# Tuning a minibinder against 3-dehydroquinate dehydratase

The starting design was an 82-residue minibinder that sat along a strand and a neighboring helix of 3-dehydroquinate dehydratase from Rhodanobacteraceae. Every structure and binding outcome here was computed, and none was measured.

Target sequence: MSIVAISGPHLPDQPPLADARICRLWEKAQAAGMDFEWHPCADFAEVANCLASCNTTADLVVLDVDAAELPDTCAAPVRNALAALRAPYIEVHDRTGASDVSTLVPGHPSMVSVVIPGDPAAGYAMALSIGLRYLADTTRLAA

Starting binder: MKKPRLFDDGRGFVIEIDKDPDTGRTIIELYDPSGKLLIQLNINGFDRRAREDALAALADFVRPDDDNESFFYDFVKKFLKR

Structure prediction before any mutation:
């Protein structure tokens, strides 16, 4: 089973996650027997493409995108990719003013939206913990 | 306009929990002793599995390296059973 994390473009003053923090996320997923993919996207067109490519391959998506930052030209591609996504997804934000992308697709709401102000690494770690519990329960019931 | 359920762990950390009866969405917020919001979870409230998994993750988040926080974890789990 696989978890795909999609990190959308952020404001210029927000540093990307350090490689060590990403590695800890990966190690946590591997310890639970799950594949983990990290996709840093430079723009929202890349976000839409990553979501579309995850449709049949991801069992869970962690999505770090502020819907308020979506340009008009990217809103429909992101909405369409999210509407077609079969996996459940968890949203992560590093501020309370961020907007959930699930508001674009009310028919496929996120499982959980996690806001940890000023600490994106903790946000991803929380989202991963929720996702791993969810996938572990699904695997146990299926077995 | 539901009143939140409050929990204080004696260190001044506060959990506020509310449920929107129209959407079933569960909103959980953790505050530090100064009243600063540390974490907000917005949970699809009609998914009991998602709610249980989110609350268990939150309990682990607020229980650092010390098992003295088991009361906090037990409180969160009791809320799930309601």
């Amino acid at each position: 089973m696989s978890i795909v994390a999609i990190s959308g473009p952020h404001l210029p003053d927000q540093p990307p996650l350090a490689d060590a923090r990403i590695c800890r996320l990966w190690e946590k997923a591997q310890a639970a027997g799950m594949d983990f993919e990290w996709h840093p996207c430079a723009d929202f067109a890349e976000v839409a493409n990553c979501l579309a490519s995850c449709n049949t391959t991801a069992d869970l998506v962690v999505l770090d995108v502020d819907a308020a930052e979506l340009p008009d030209t990217c809103a429909a591609p992101v909405r369409n990719a999210l509407a077609a996504l079969r996996a459940p997804y968890i949203e992560v934000h590093d501020r309370t003013g961020a907007s959930d992308v699930s508001t674009l697709v009310p028919g496929h709401p996120s499982m959980v939206s996690v806001v940890i102000p000023g600490d994106p690494a903790a946000g991803y770690a929380m989202a991963l913990s929720i996702g791993l519990r969810y996938l572990a329960d699904t695997t146990r019931l299926a077995a | 306009m539901k009143k939140p359920r409050l929990f204080d762990d004696g260190r001044g950390f506060v959990i506020e929990i509310d449920k929107d009866p129209d959407t079933g969405r569960t909103i959980i917020e953790l505050y530090d002793p100064s009243g600063k919001l540390l974490i907000q979870l917005n949970i699809n409230g009609f998914d009991r599995r998602a709610r249980e998994d989110a609350l268990a993750a939150l309990a682990d988040f607020v229980r650092p390296d010390d098992d003295n926080e088991s009361f906090f974890y037990d409180f969160v789990k009791k809320f799930l059973k309601r």

The binder's fourth strand paired with the target backbone at Met111, Ser113 and Val115, while binder Ile39, Leu41 and Ile43 covered target Ile116, Val114 and Val112. The binder's first helix lay against the target helix carrying Met126, Ile130, Arg133 and Tyr134.

## The paired strand and its surroundings

Step 1 changed binder isoleucine 39 to arginine and aspartate 60 to proline. The isoleucine had rested on target Ile116, and the helical aspartate had formed a salt bridge with target Arg133. The pair was likely a setback for predicted binding. Arg39 reached target Ile116 and Met126, but the salt bridge vanished, the pose shifted, and binder Asn44 and Arg49 lost hydrogen bonds. Either a charge on a hydrophobic patch or a proline in a helix could have been responsible.

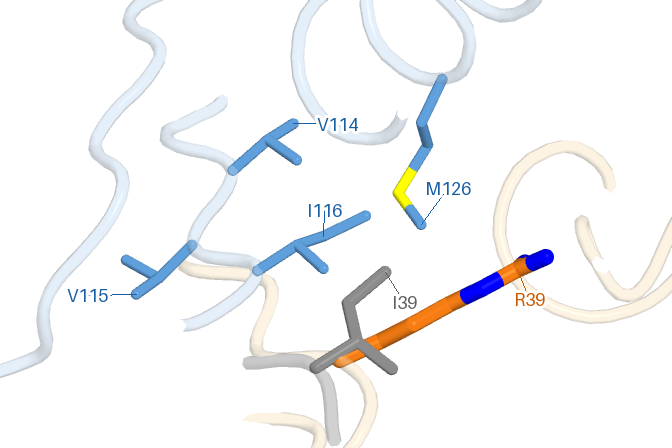
Isoleucine 39 to arginine, with the old side chain gray, the new one orange, and target residues including Ile116 and Met126 blue. Here and below, any dashes link polar atoms that lie close in one sampled model; only those that persist from model to model count as bonds in the text.

Step 2 changed binder isoleucine 39 to glycine, removing the side chain that lay on target Ile116. Predicted affinity declined from the running best, still the starting design. Gly39 only grazed the target, and binder Arg49 lost hydrogen bonds. The position probably needed nonpolar bulk, and glycine's flexibility may also have loosened the strand.

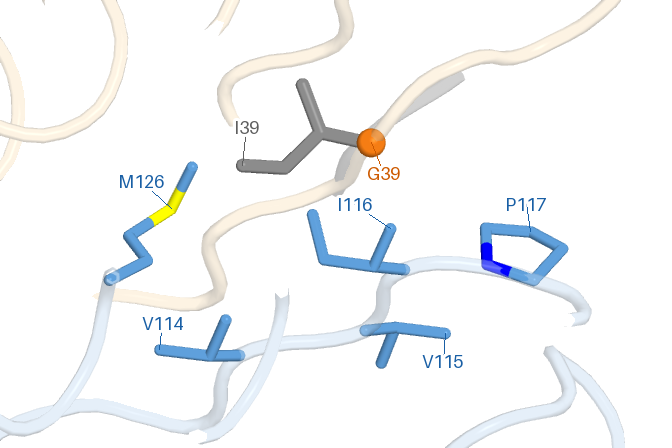
Isoleucine 39 to glycine, beside target Val115, Ile116 and Pro117.

Step 3 changed binder leucine 37 to phenylalanine, in a loop that had brushed target Thr96 and Pro117. Under this substitution, modelled affinity held steady. The ring settled against both residues, but fuller contact at this edge apparently added little, and the leucine stayed.

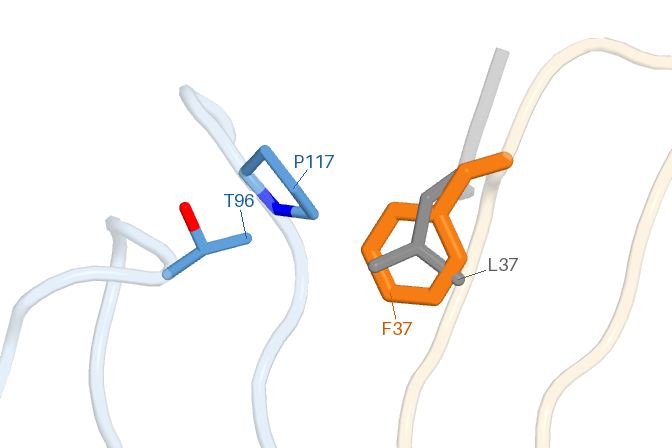
Leucine 37 to phenylalanine, near target Thr96 and Pro117.

Step 4 changed binder glutamine 40 to arginine, where the main chain had hydrogen bonded to that of target Val115. The substitution was predicted to be favorable for binding and entered the running best. The backbone bond persisted, while binder Arg25 gained hydrogen bonds to target Ser110 and binder Asn44 leaned on target Met111. Arg40 itself made no new contact, so the benefit may have been indirect.

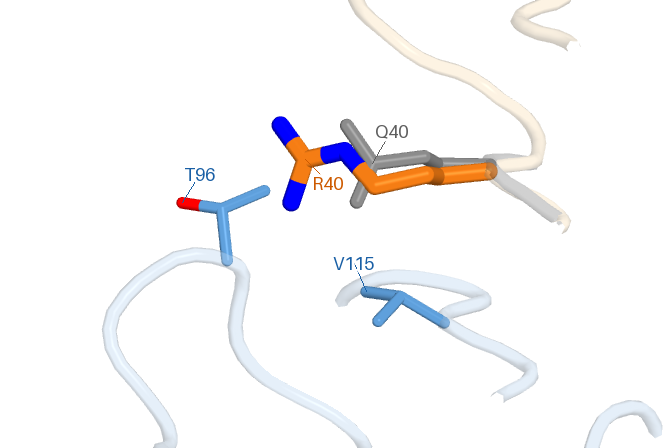
Glutamine 40 to arginine, with target Thr96 and Val115.

Step 5 changed binder arginine 40 to glutamate and asparagine 42 to tyrosine, the backbone partners of target Val115 and Ser113. The models made this a likely setback. Both pairings survived and Tyr42 lay across those target residues, but the contacts gained in step 4 disappeared as binder Arg25 turned to target Asp100. The charge reversal or the bulky ring could have caused that rearrangement.

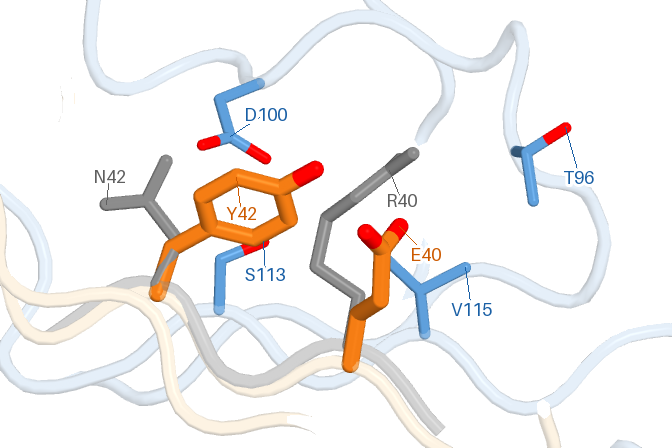
Arginine 40 to glutamate and asparagine 42 to tyrosine, with target Asp100, Ser113 and Val115.

## Around target Tyr134 and Asp137

Step 6 changed binder isoleucine 39 to leucine and arginine 49 to phenylalanine. Ile39 by then touched target Ile116 and Met126, while Arg49, on the helix, hydrogen bonded to target Thr138 and the Tyr134 backbone. Computed affinity showed no real departure from the running best, and neither substitution was kept. Leucine preserved the packing, and Phe49 lay against target Tyr134, Asp137, Thr138 and Leu141, perhaps offsetting the lost hydrogen bonds in this design.

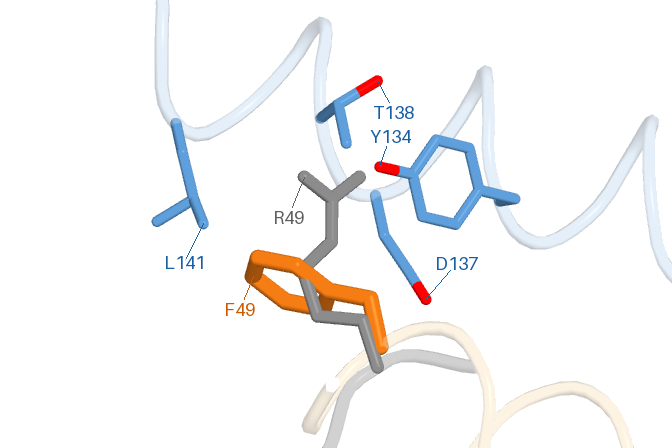
Arginine 49 to phenylalanine, among target Tyr134, Asp137, Thr138 and Leu141.

Step 7 changed binder aspartate 53 to alanine. This helix residue had touched target Arg133 and Tyr134, bonding to the latter's backbone, and had sat near the like charge of target Asp137. With alanine, predicted affinity went up, and the substitution was carried forward. Ala53 still fitted against Arg133 and Tyr134. Relieving the repulsion between carboxylates was probably worth more than the hydrogen bond given up.

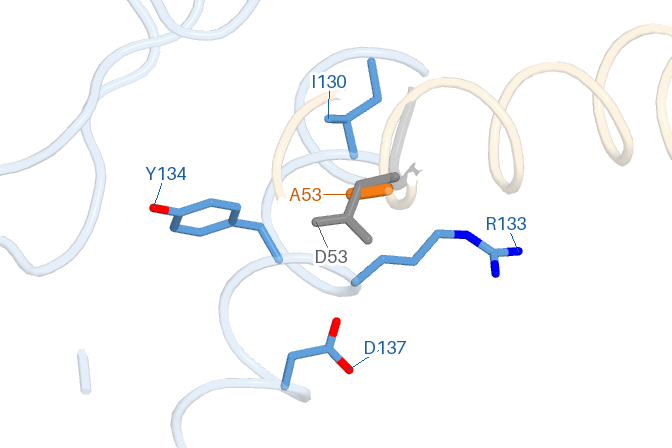
Aspartate 53 to alanine, facing target Arg133, Tyr134 and Asp137.

Step 8 changed binder arginine 49 to glutamate, reversing a charge that lay against target Tyr134, Asp137 and Thr138. This was computed to be neutral for binding, so arginine remained. Glu49 lost the hydrogen bonds but touched target Tyr134, Thr138 and Leu141, and binder Glu52 no longer sat close to target Asp137. Those effects may have cancelled.

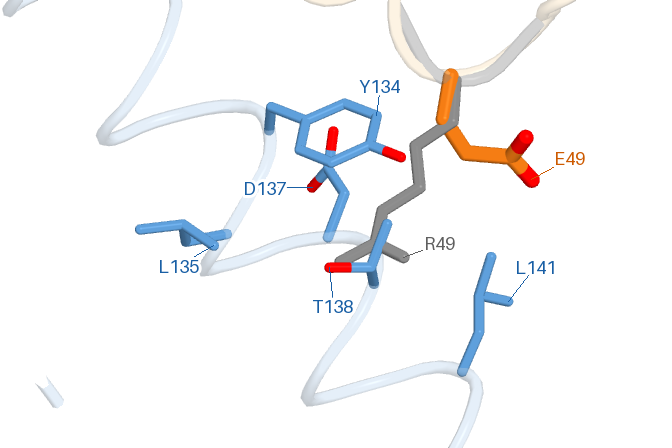
Arginine 49 to glutamate, near target Tyr134, Thr138 and Leu141.

Step 9 changed glutamate 52 to arginine and alanine 57 to serine in the binder helix. The glutamate had been near target Asp137, and the alanine had nestled against target Ser129 and Ile130. The pair was likely a wash for predicted affinity and was dropped. Arg52 formed a salt bridge with Asp137, and Ser57 hydrogen bonded to target Ser129, Arg133 and the Ile130 backbone. These polar contacts may only have repaid the cost of displacing water.

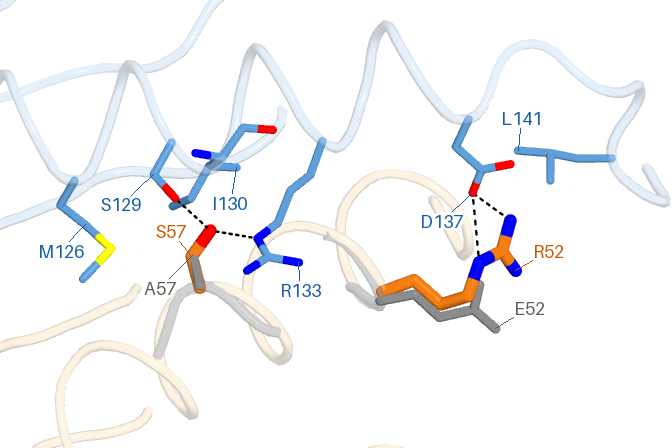
Glutamate 52 to arginine and alanine 57 to serine, with target Ser129, Ile130, Arg133 and Asp137.

## An outlying loop and the surface around target Met126

Step 10 changed binder lysine 2 to glutamate, at a loop position without lasting target contact. Expected affinity stayed level with the running best, which kept its lysine. Glu2 found no partner either, and was presumably too distant for its charge to matter.

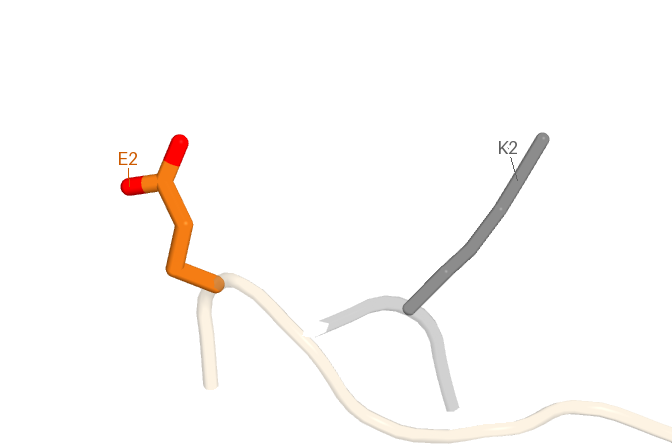
Lysine 2 to glutamate, with the old binder overlaid on the new pose and no target residue near enough to draw.

Step 11 changed binder alanine 57 to leucine and phenylalanine 61 to tyrosine. These helix residues had contacted target Ser129 and Ile130, and target Ile116 and Met126, respectively. Under the pair, modelled affinity went down. Leu57 added contact with target Arg133, while Tyr61 kept Met126 but lost Ile116. Leucine may have been too large for the space between the helices, though it was never tested alone.

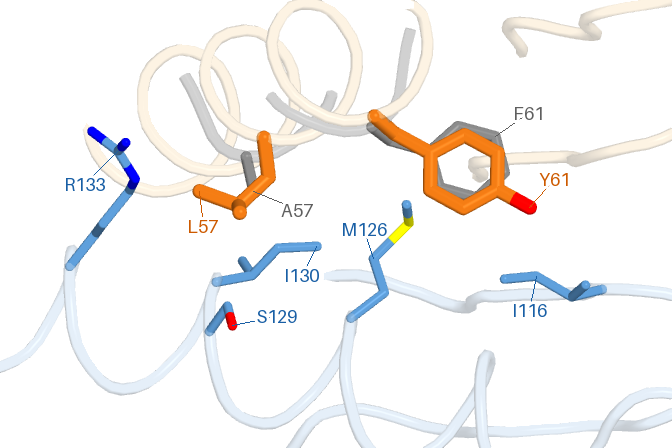
Alanine 57 to leucine and phenylalanine 61 to tyrosine, with target Ile116, Met126, Ile130 and Arg133.

Step 12 changed binder isoleucine 39 to valine, shortening the strand's side chain over target Ile116 and Met126. The substitution was neutral for predicted binding and was not retained. Valine reached both residues, suggesting that a smaller branched hydrophobe was enough.

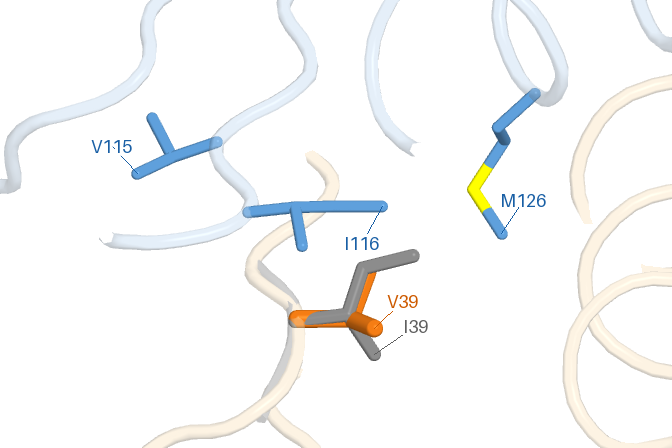
Isoleucine 39 to valine, beside target Ile116 and Met126.

Step 13 changed binder aspartate 60 to glycine, removing the salt bridge partner of target Arg133. By the prediction this was likely a wash, and aspartate stayed. Gly60 made no lasting contact, so the bridge seemed dispensable. Its loss alone probably did not explain step 1.

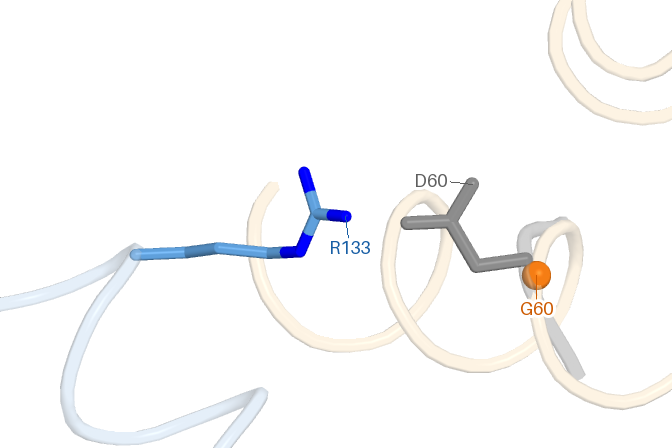
Aspartate 60 to glycine, with target Arg133.

Step 14 changed binder leucine 38 to tyrosine, at a strand position that skimmed target Val115, Ile116 and Pro117. Computed affinity did not depart appreciably from the running best, so leucine remained. Tyrosine made equally faint contact, probably because strand side chains alternate sides and this one pointed away from the patch under binder Ile39.

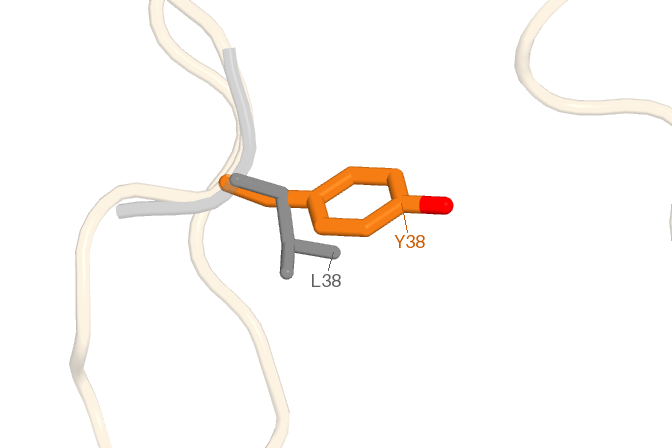
Leucine 38 to tyrosine, with no target residue close enough to show.

Step 15 changed binder asparagine 42 to serine and phenylalanine 61 to tyrosine. Asn42 had paired with the backbone of target Ser113, and Phe61 had covered target Ile116 and Met126. With these substitutions, predicted affinity rose, and both joined the running best. The new residues preserved those contacts, while binder Arg40 settled onto target Val115 and binder Ile43 left target Val112. The contacts offered no clear explanation, and neither substitution could be credited alone.

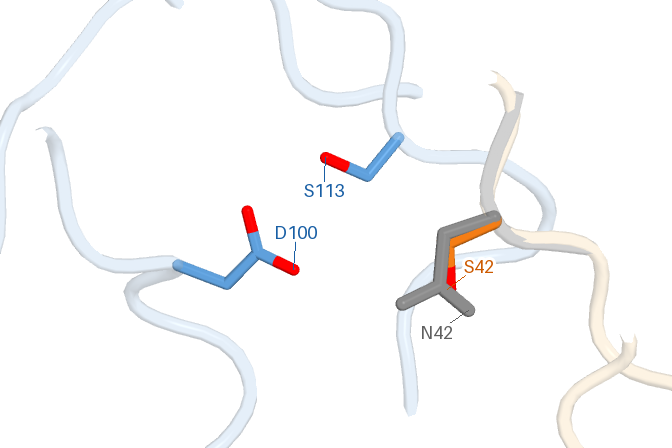
Asparagine 42 to serine, near target Asp100 and Ser113.

## The binder helix and the loop leading into it

Step 16 changed binder alanine 56 to glycine, deleting a methyl group that rested on target Arg133. This was unfavorable for binding in the models. Gly56 made a backbone hydrogen bond to Arg133 instead, which probably could not make up for the lost packing and glycine's low helix propensity.

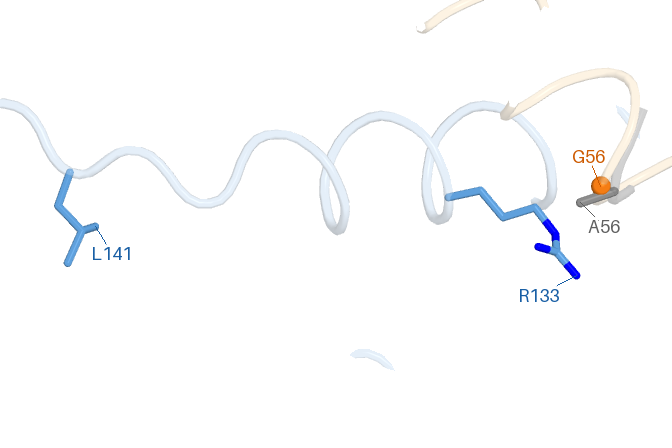
Alanine 56 to glycine, with target Arg133 and Leu141.

Step 17 changed binder aspartate 47 to histidine and arginine 51 to methionine. The loop aspartate had grazed target Tyr134, and the helical arginine had no regular target partner. The combination was likely a setback for computed affinity. His47 lay against Tyr134 and binder Ile43 regained target Val112, but binder Arg40 lost a hydrogen bond it had been making to the target's Thr96 backbone. The cause remained unclear.

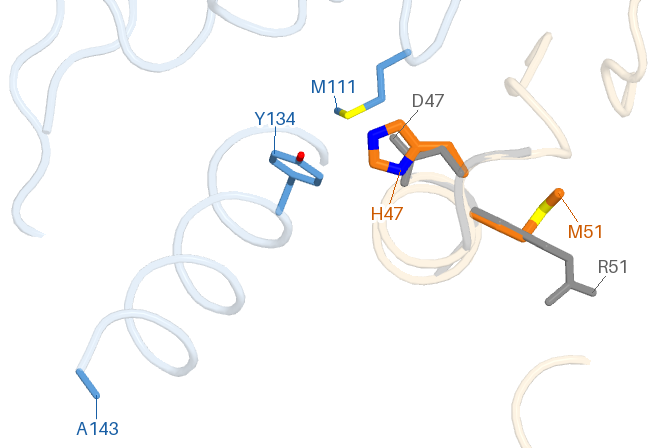
Aspartate 47 to histidine and arginine 51 to methionine, with target Met111 and Tyr134.

Step 18 changed binder aspartate 47 to methionine, again at the fringe of target Tyr134. Predicted affinity roughly matched the running best, and the substitution was left out. Met47 contacted target Met111 and Tyr134, but as at binder position 37, extra packing from a loop seemed to bring little.

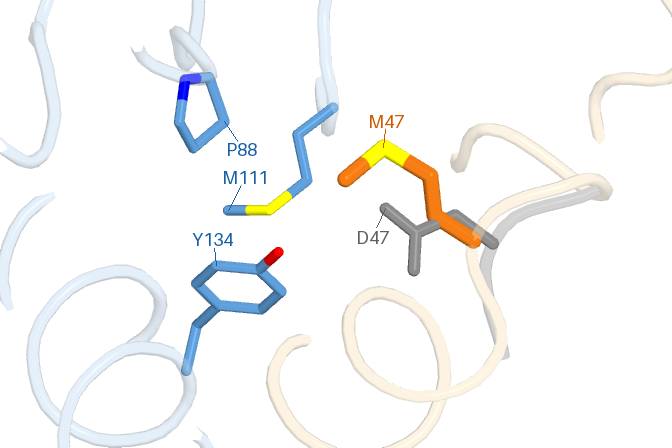
Aspartate 47 to methionine, beside target Met111 and Tyr134.

Step 19 changed binder arginine 49 to phenylalanine on its own. The arginine had bonded to the backbone of target Tyr134 and lain against that residue and target Asp137. Under this substitution, modelled affinity fell. Phe49 touched target Tyr134, Thr138 and Leu141 but could not supply the hydrogen bond. Since that bond was lost without a net penalty in steps 6 and 8, the cost of replacing arginine probably depended on the surrounding design.

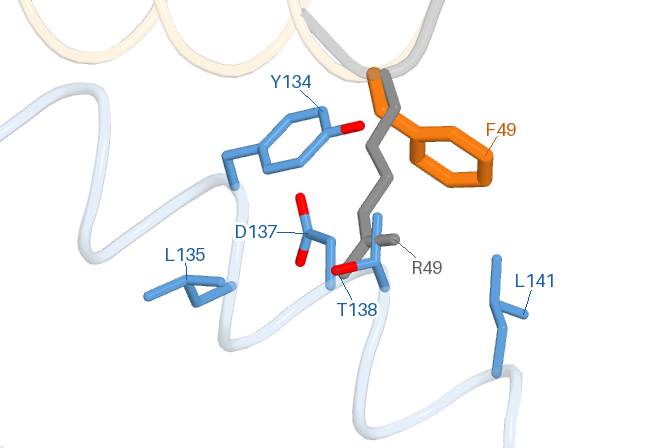
Arginine 49 to phenylalanine, with target Tyr134, Asp137, Thr138 and Leu141.

## The whole interface

The best design came from step 15, and its predicted binding was far better than the start's, with a confidently modelled interface. It carried glutamine 40 to arginine, asparagine 42 to serine, aspartate 53 to alanine and phenylalanine 61 to tyrosine.

Final binder: MKKPRLFDDGRGFVIEIDKDPDTGRTIIELYDPSGKLLIRLSINGFDRRAREAALAALADYVRPDDDNESFFYDFVKKFLKR

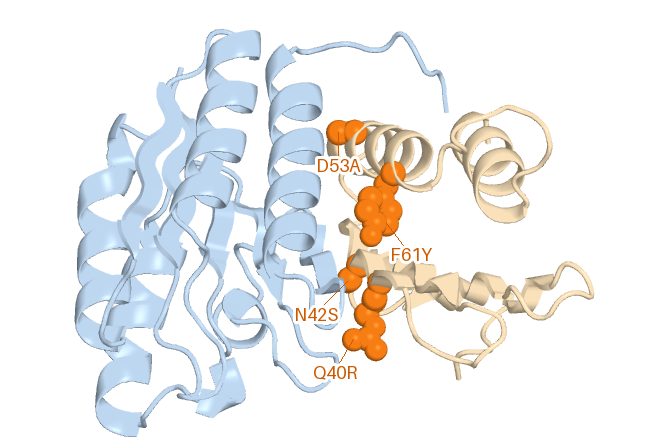
The final complex, with the target pale blue, the binder pale orange, and side chains that differ from the start as orange spheres.

The predictions favored a binder strand paired through positions 40, 42 and 44 with target Val115, Ser113 and Met111. Arginine was preferred at 40. Position 39 suited an aliphatic side chain over target Ile116 and Met126, a patch shared with an aromatic ring at binder position 61, while binder Leu41 covered target Val114. Serine at 42 and tyrosine at 61 were supported only as a pair.

Against target Ser129, Ile130, Arg133 and Tyr134, the models favored a helix face of small residues, with alanine at binder positions 53, 56 and 57. Arginine was the safest choice at 49. Salt bridges from 52 or 60 and extra loop packing showed no clear benefit.

The predictions argued against glycine at binder positions 39 and 56, and against aspartate at 53, next to target Asp137. Arginine at 39, glutamate at 40, tyrosine at 42, histidine at 47, methionine at 51, leucine at 57 and proline at 60 also deserved caution, although each was tested only alongside another substitution.